# A minibinder against a Mesorhizobium aldo/keto reductase

An arginine on a loop, long and positively charged among hydrophobic neighbors, was the most distinctive residue of this site. The target was an aldo/keto reductase, or possibly one domain of it, from an unclassified Mesorhizobium, and the binder was an 82-residue miniprotein. All structures and binding effects described here were inferred by computation, and none was observed experimentally.

Target sequence: MATNQIEMSVLKTNALMDGSLDHAQRLGYAPMIWSPLGGGLLFTGKEGREARVRAAIAAVAAEIGAGDLAAVAIAWLLRHPARLAPVLGTMKPERLAAMVKALEIDLDRQQWFAILEASEGRPVA

Starting binder sequence: QEISSFESAFALLKELAKKIKKKESLSTVRRVAINIFESAEKYVEKQPDISDEDRRELNFLASRALDLLQYKLQNDDSFFFQ

A model of the two together, with the target as the first chain:
Amino acid sequence: MATNQIEMSVLKTNALMDGSLDHAQRLGYAPMIWSPLGGGLLFTGKEGREARVRAAIAAVAAEIGAGDLAAVAIAWLLRHPARLAPVLGTMKPERLAAMVKALEIDLDRQQWFAILEASEGRPVA
Amino acid sequence: QEISSFESAFALLKELAKKIKKKESLSTVRRVAINIFESAEKYVEKQPDISDEDRRELNFLASRALDLLQYKLQNDDSFFFQ
Repeated sequence: MATNQIEMSVLKTNALMDGSLDHAQRLGYAPMIWSPLGGGLLFTGKEGREARVRAAIAAVAAEIGAGDLAAVAIAWLLRHPARLAPVLGTMKPERLAAMVKALEIDLDRQQWFAILEASEGRPVA
Repeated sequence: QEISSFESAFALLKELAKKIKKKESLSTVRRVAINIFESAEKYVEKQPDISDEDRRELNFLASRALDLLQYKLQNDDSFFFQ
């Protein structure tokens, strides 16, 4: 297998369109997702995309009463049917804590696509 | 009164698989998965340097728990298939 590791996050969404997730589903394996929080750019990034996504995630967090934007970003990845496995890497306590919070979040269809649209910078139909 | 060991977390992984096979609710399955990650978090917090072997086993545990949970979600939720 050339790779089953995919870089994907709310800030890097090309895997949704390039066929790699469909390929993983057909082969029955769970892709390992690197940089699930965009390497921290979700919180520190100054580009228009990063600001749009941060605002969309914050709005969703407010709707559901969640206080952790990282948890919402991870929940977004976990909601996809390709069984995405965010890499926990060195097993730092803060990443495990974010995962615990993410597992309590169940984004609905409107919330999931609102985040995607913010990331793409355009409507997605 | 087992506190936080790999044996405890692996027992929870077996419980998770069993509850999925018995078709228990998504909320029940989700709670067991959360307990696995909470147990892993507590284990790591107690250790300034986990060994490479412990790290590999924790990653395996986490990967299996996520796979099982997402399998249950896929079978109980048609969110993307409507």

That arginine was the target's R83. The binder's second helix lay along the target's P93 to E104, its third helix crossed the loop bearing R83, and its aromatic tail reached the target's P81 and W112. Each step mutated the binder and compared the result with the incumbent, the best design up to that point.

## Step 1: V to A at position 44, D to S at position 67

The predicted effect of these mutations was strongly unfavorable for binding. In the binder, V44 had rested on the target's P93 and L96, while D67 had formed a salt bridge with the target's R83. Alanine offered less hydrophobic surface and serine no charge. The variant could not be placed reliably, and the two losses could not be separated.

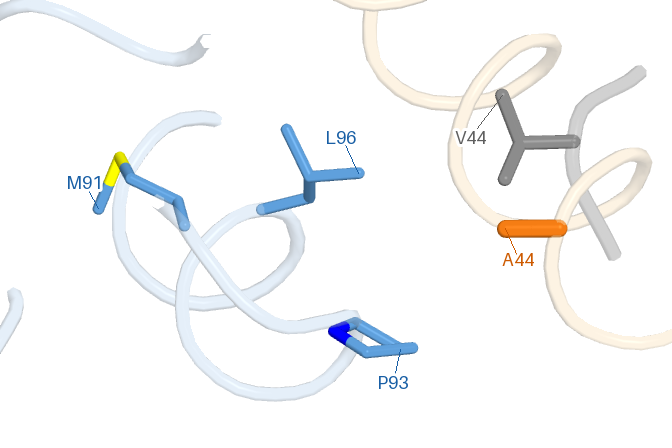
V to A at position 44 near the target's M91, P93 and L96, with the old side chain gray, the new one orange and target residues blue. The close-ups each come from a single predicted structure, whose polar contacts are dashed; only those that persist from model to model count as bonds in the text.

## Step 2: R to L at position 55

Scoring this mutation suggested poorer binding to the target. The third-helix arginine had lain against the target's T90, whereas leucine met M91. Elsewhere, the binder's A40 left the target's L96, its L58 left M91, and its N59 lost a hydrogen bond to the backbone of G89. The shorter side chain may have unsettled this end of the interface.

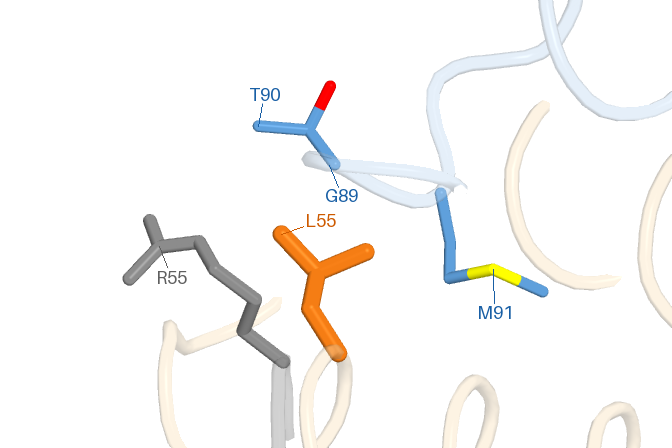
R to L at position 55, with the target's G89, T90 and M91.

## Step 3: E to D at position 41

This mutation likely disfavored complex formation. The second-helix glutamate had packed against the target's L96 and A97, and no dependable arrangement emerged with aspartate. Since the charge was unchanged, the missing methylene probably mattered, both as packing surface and as a spacer holding the carboxylate away from nonpolar residues.

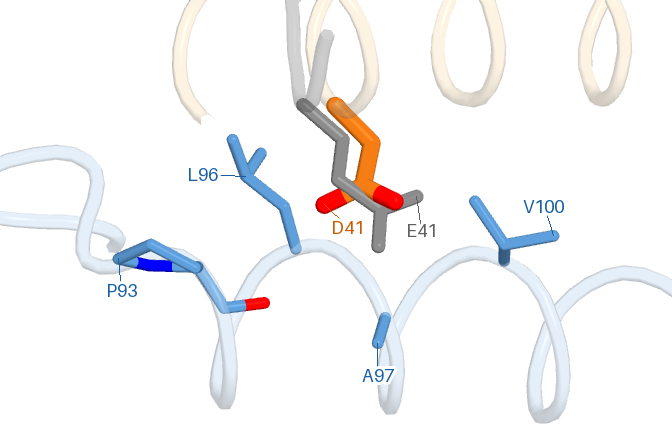
E to D at position 41, with the target's P93, L96, A97 and V100.

## Step 4: R to H at position 30

The complex with this variant was predicted to be far weaker than the incumbent's. From the second helix, R30 had formed a salt bridge with the target's D106 and a hydrogen bond to the backbone of L103. Histidine, shorter and mostly neutral, could probably replace neither, and the binder's placement became uncertain.

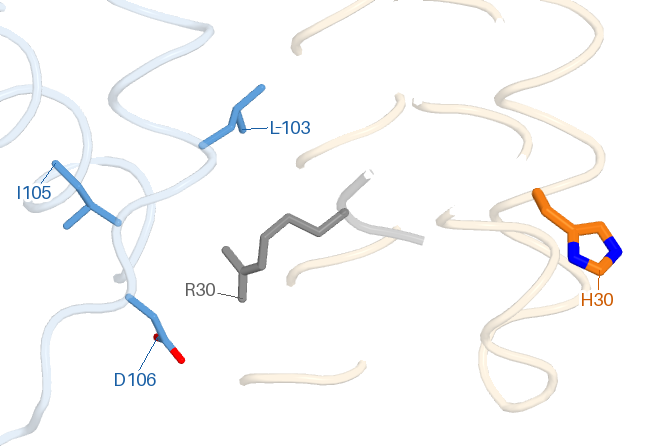
R to H at position 30, laid onto the earlier design's pose, with the target's L103, I105 and D106.

## Step 5: I to D at position 34

The computed effect was highly unfavorable for binding. The second-helix isoleucine had nestled against the target's L103 and E104, and the variant found no credible docking. Aspartate would have put a negative charge beside both a leucine and a glutamate, plausibly combining the cost of shedding water with repulsion.

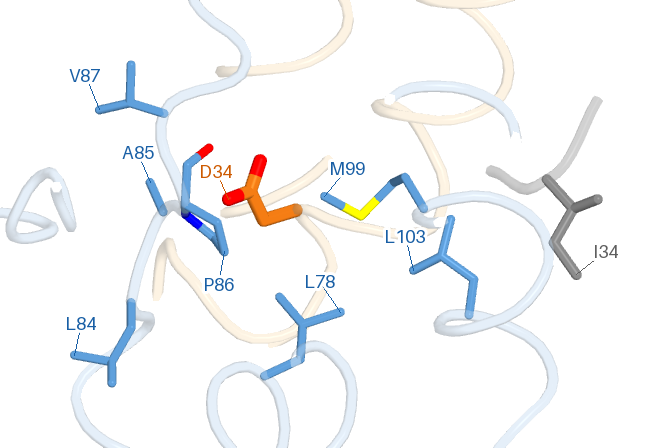
I to D at position 34, laid onto the earlier design's pose, with the target's L78, L84, A85, P86, V87, M99 and L103.

## Step 6: E to M at position 45, Q to D at position 74

Scoring this pair suggested much poorer binding. The binder's E45, in the second helix, had leaned on the target's P93, while Q74, in the third, had only grazed P81 and R83. Such modest contacts did not explain why the variant lacked a well-defined position, and neither mutation could be singled out.

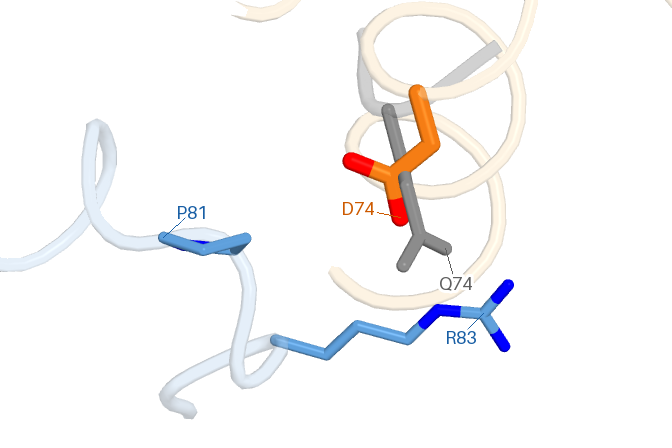
Q to D at position 74, with the target's P81 and R83.

## Step 7: Q to N at position 74

This mutation likely favored complex formation, and the variant became the incumbent. Where glutamine had skimmed the surface, asparagine packed against the target's P81 and hydrogen-bonded to its backbone. The binder's R30 also gained packing against the target's D106. The shorter amide apparently sat at a suitable distance to donate to the proline's carbonyl, which aspartate could not ordinarily have done.

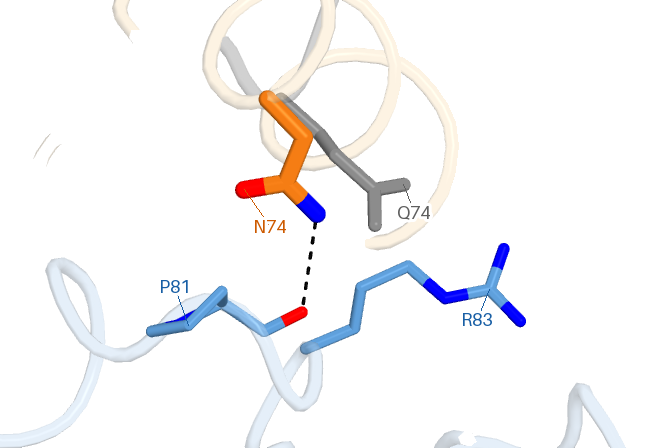
Q to N at position 74, with the target's P81 and R83.

## Step 8: E to L at position 45, N to Y at position 59

This variant was expected to bind far less tightly than the incumbent. The binder's E45 had touched the target's P93, and its third-helix N59 had lain against M91 while hydrogen-bonding to the backbone of G89. No trustworthy complex was obtained. Tyrosine may have crowded the target's loop, although the leucine could also have contributed.

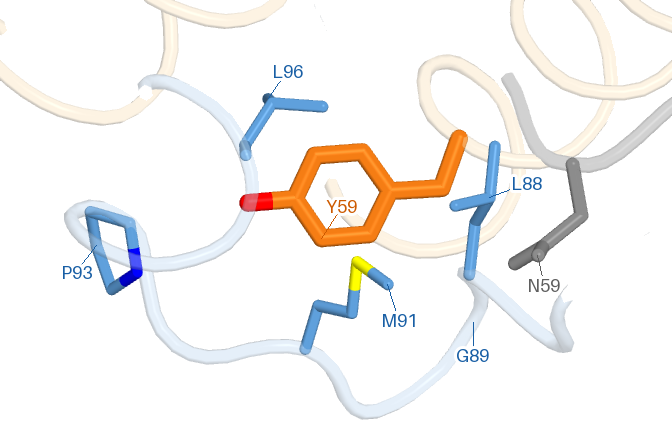
N to Y at position 59, with the target's L88, G89, M91, P93 and L96.

## Step 9: R to L at position 55, A to L at position 62

The modelled effect was unfavorable for binding. The binder's position 55 again exchanged the target's T90 for M91. Nearby in the third helix, L62 packed against the target's L88 and M91, which alanine had scarcely reached, but the binder's V44 lost P93. The added hydrophobic contact did not rescue a design lacking R55.

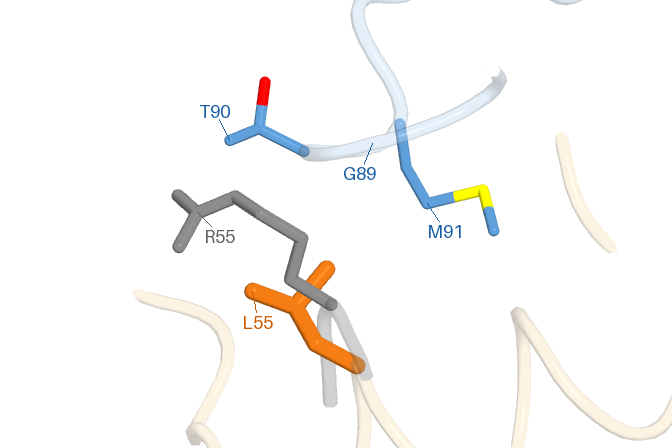
R to L at position 55, with the target's G89, T90 and M91.

## Step 10: V to A at position 44, F to N at position 79

Scoring these mutations suggested poorer binding. The binder's V44 had covered the target's M91, P93 and L96, but alanine kept only P93. In the tail, F79 had lain against the target's R79, D108, R109 and W112, whereas asparagine held no persistent contact.

The binder's F80 left the target's H80 and P81 and took over part of the vacated role, including a backbone hydrogen bond to R109. This shift suggested that the patch favored an aromatic ring, though either mutation could have caused the decline.

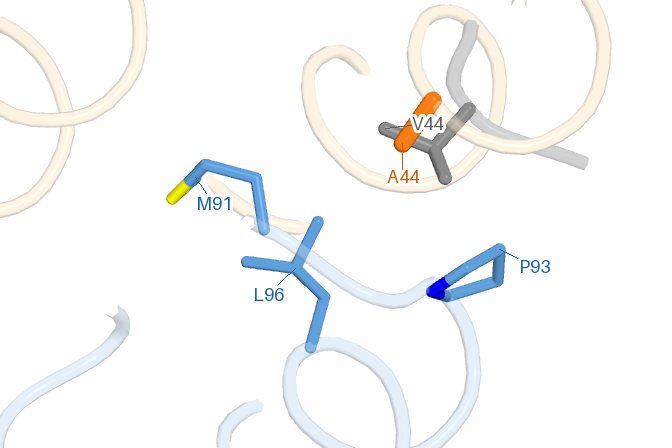
V to A at position 44, with the target's M91, P93 and L96.

## Step 11: Y to R at position 71

This mutation likely promoted complex formation, and it was carried forward with N74. The third-helix tyrosine had only brushed the target's R83, but arginine packed against it despite their like charges. The binder's R55 also gained contact with the target's M91, and its L66 with A85. Arginines can stack, and the binder's nearby D67 may have offset the repulsion.

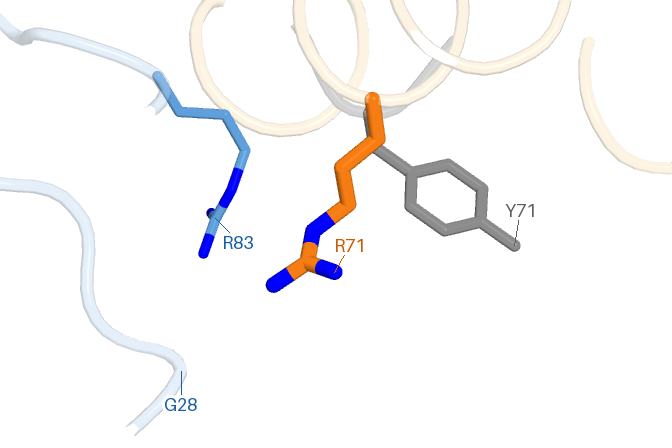
Y to R at position 71, with the target's G28 and R83.

## Step 12: E to D at position 38, D to N at position 67

This variant was predicted to bind much less tightly than the incumbent, and its docking was unresolved. The second-helix E38 had rested on the target's V100, close to the like-charged E104, and aspartate shortened it without removing that charge. Asparagine kept the size of the binder's D67 but lacked the charge for a salt bridge with the target's R83. Either change might have been costly.

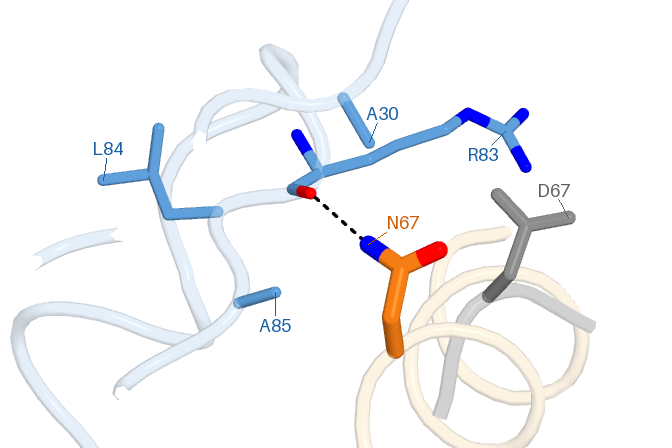
D to N at position 67, with the target's A30, R83, L84 and A85.

## Step 13: F to Y at position 37

The predicted effect was sharply unfavorable for binding. The second-helix phenylalanine had packed against the target's M99 and L103, and tyrosine kept both while adding L88. However, the binder's R30 lost packing with the target's D106, and its N59 with M91. The new hydroxyl probably entered a hydrophobic patch without a hydrogen-bonding partner, a cost that extra contact could not repay.

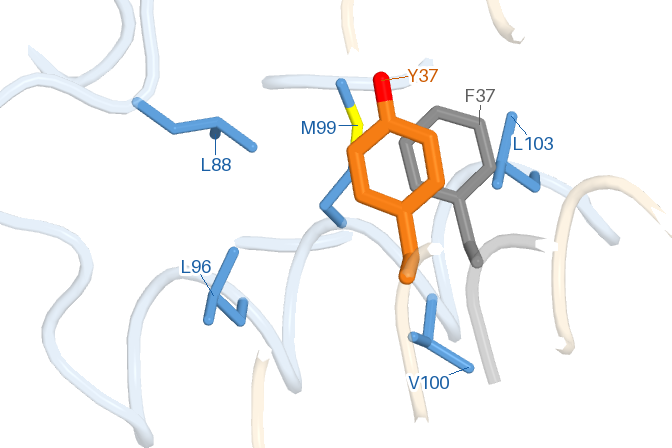
F to Y at position 37, with the target's L88, L96, M99, V100 and L103.

## Step 14: I to K at position 50, L to Y at position 58

Scoring this pair suggested far poorer binding, with no convincing placement. The binder's I50, in a loop, had been at the fringe of the target's T90 and M91, while the third-helix L58 had sat against M91. A new charge or a bulkier ring might have disturbed that corner, or the binder's own fold.

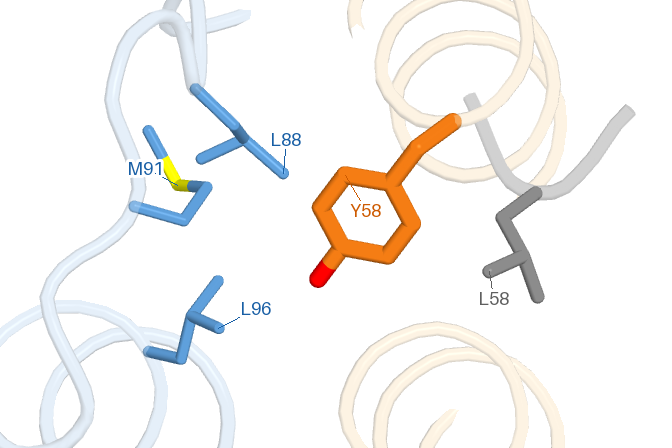
L to Y at position 58, with the target's L88, M91 and L96.

## Step 15: E to R at position 45, L to Q at position 73

These mutations likely favored complex formation, and both joined N74 and R71 in the incumbent. Arginine kept glutamate's contact with the target's P93. In the third helix, leucine had lain against the target's R79, whereas glutamine hydrogen-bonded to the backbone of L78.

The binder's F37 gained the target's L96, and its E41 gained P93, while its R30, Q70 and D77 lost hydrogen bonds involving the backbone at the target's L103, L78 and R79, respectively. Glutamine 73 thus seemed to inherit a role from Q70, but neither mutation was tested alone.

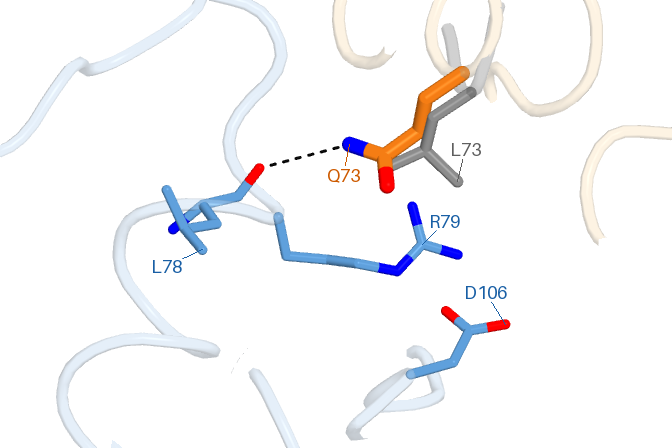
L to Q at position 73, with the target's L78, R79 and D106.

## Step 16: F to W at position 80

This variant was expected to bind about as tightly as the incumbent, which was retained. The tail phenylalanine had contacted the target's P81, W112 and F113. Tryptophan kept P81 and W112, traded F113 for H80, and hydrogen-bonded to the backbone of R79. Gains and losses apparently balanced.

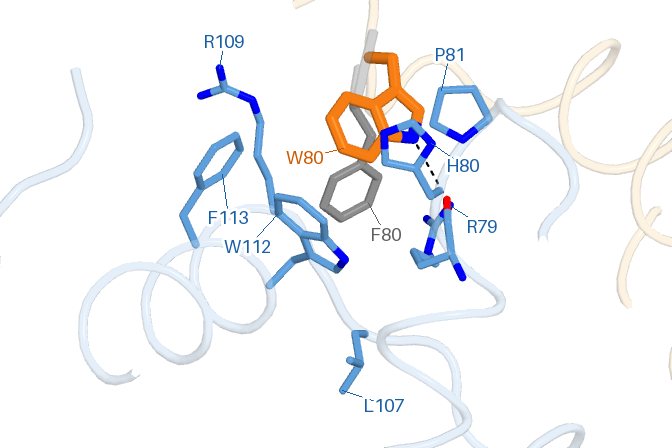
F to W at position 80, with the target's R79, H80, P81, L107, R109, W112 and F113.

## Step 17: D to N at position 67, N to H at position 74

The computed effect was strongly unfavorable for binding. The binder's position 67 gave up its salt bridge and only skimmed the target's A30 and R83. Histidine 74 lost asparagine's hydrogen bond and hardly reached the target's P81. The binder's R30 and N59 regained hydrogen bonds to the target's backbone, but its R55 lost one. Weakening both holds on the loop around R83 probably drove the decline, in unknown proportions.

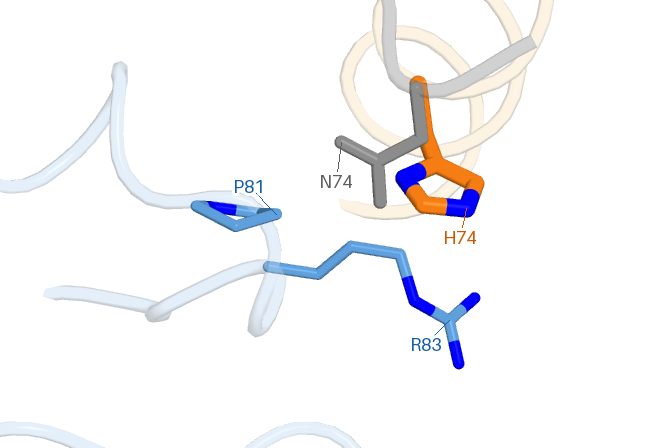
N to H at position 74, with the target's P81 and R83.

## The resulting design

The best design was that of step 15, combining Q to N at position 74, Y to R at position 71, E to R at position 45 and L to Q at position 73. Its interface was modelled with confidence, and it was predicted to bind far better than the starting design.

Final binder sequence: QEISSFESAFALLKELAKKIKKKESLSTVRRVAINIFESAEKYVRKQPDISDEDRRELNFLASRALDLLQRKQNNDDSFFFQ

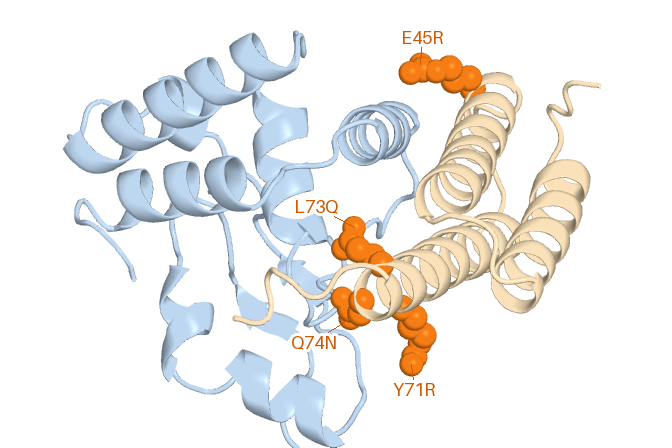
The final complex, with the target pale blue, the binder pale orange and the side chains that differ from the start as orange spheres.

## What the target wanted from a binder

Along the second helix, the predictions favored hydrophobic I34 and F37 against the target's L103 and its neighbors, the full length of glutamate at position 41, and arginine at position 30 beside the target's D106. They disfavored a negative charge at 34, a hydroxyl on the ring at 37, and shorter replacements at 30 and 41.

Along the third helix, they favored R55 over leucine beside the target's T90, asparagine at 74 to bond to the backbone of P81, and arginine at 71 against R83. Every variant lacking the salt bridge from the binder's D67 to R83 fared far worse, although each carried another mutation. The binder's R45 and Q73 were supported only as a pair.

In the tail, position 80 accepted either phenylalanine or tryptophan. Paired mutations argued more tentatively for keeping the binder's V44 and F79 and for avoiding tyrosine at 58 and 59. Overall, the predictions favored nonpolar packing on the target's hydrophobic helix face and well-placed polar side chains along the loop that carried R83.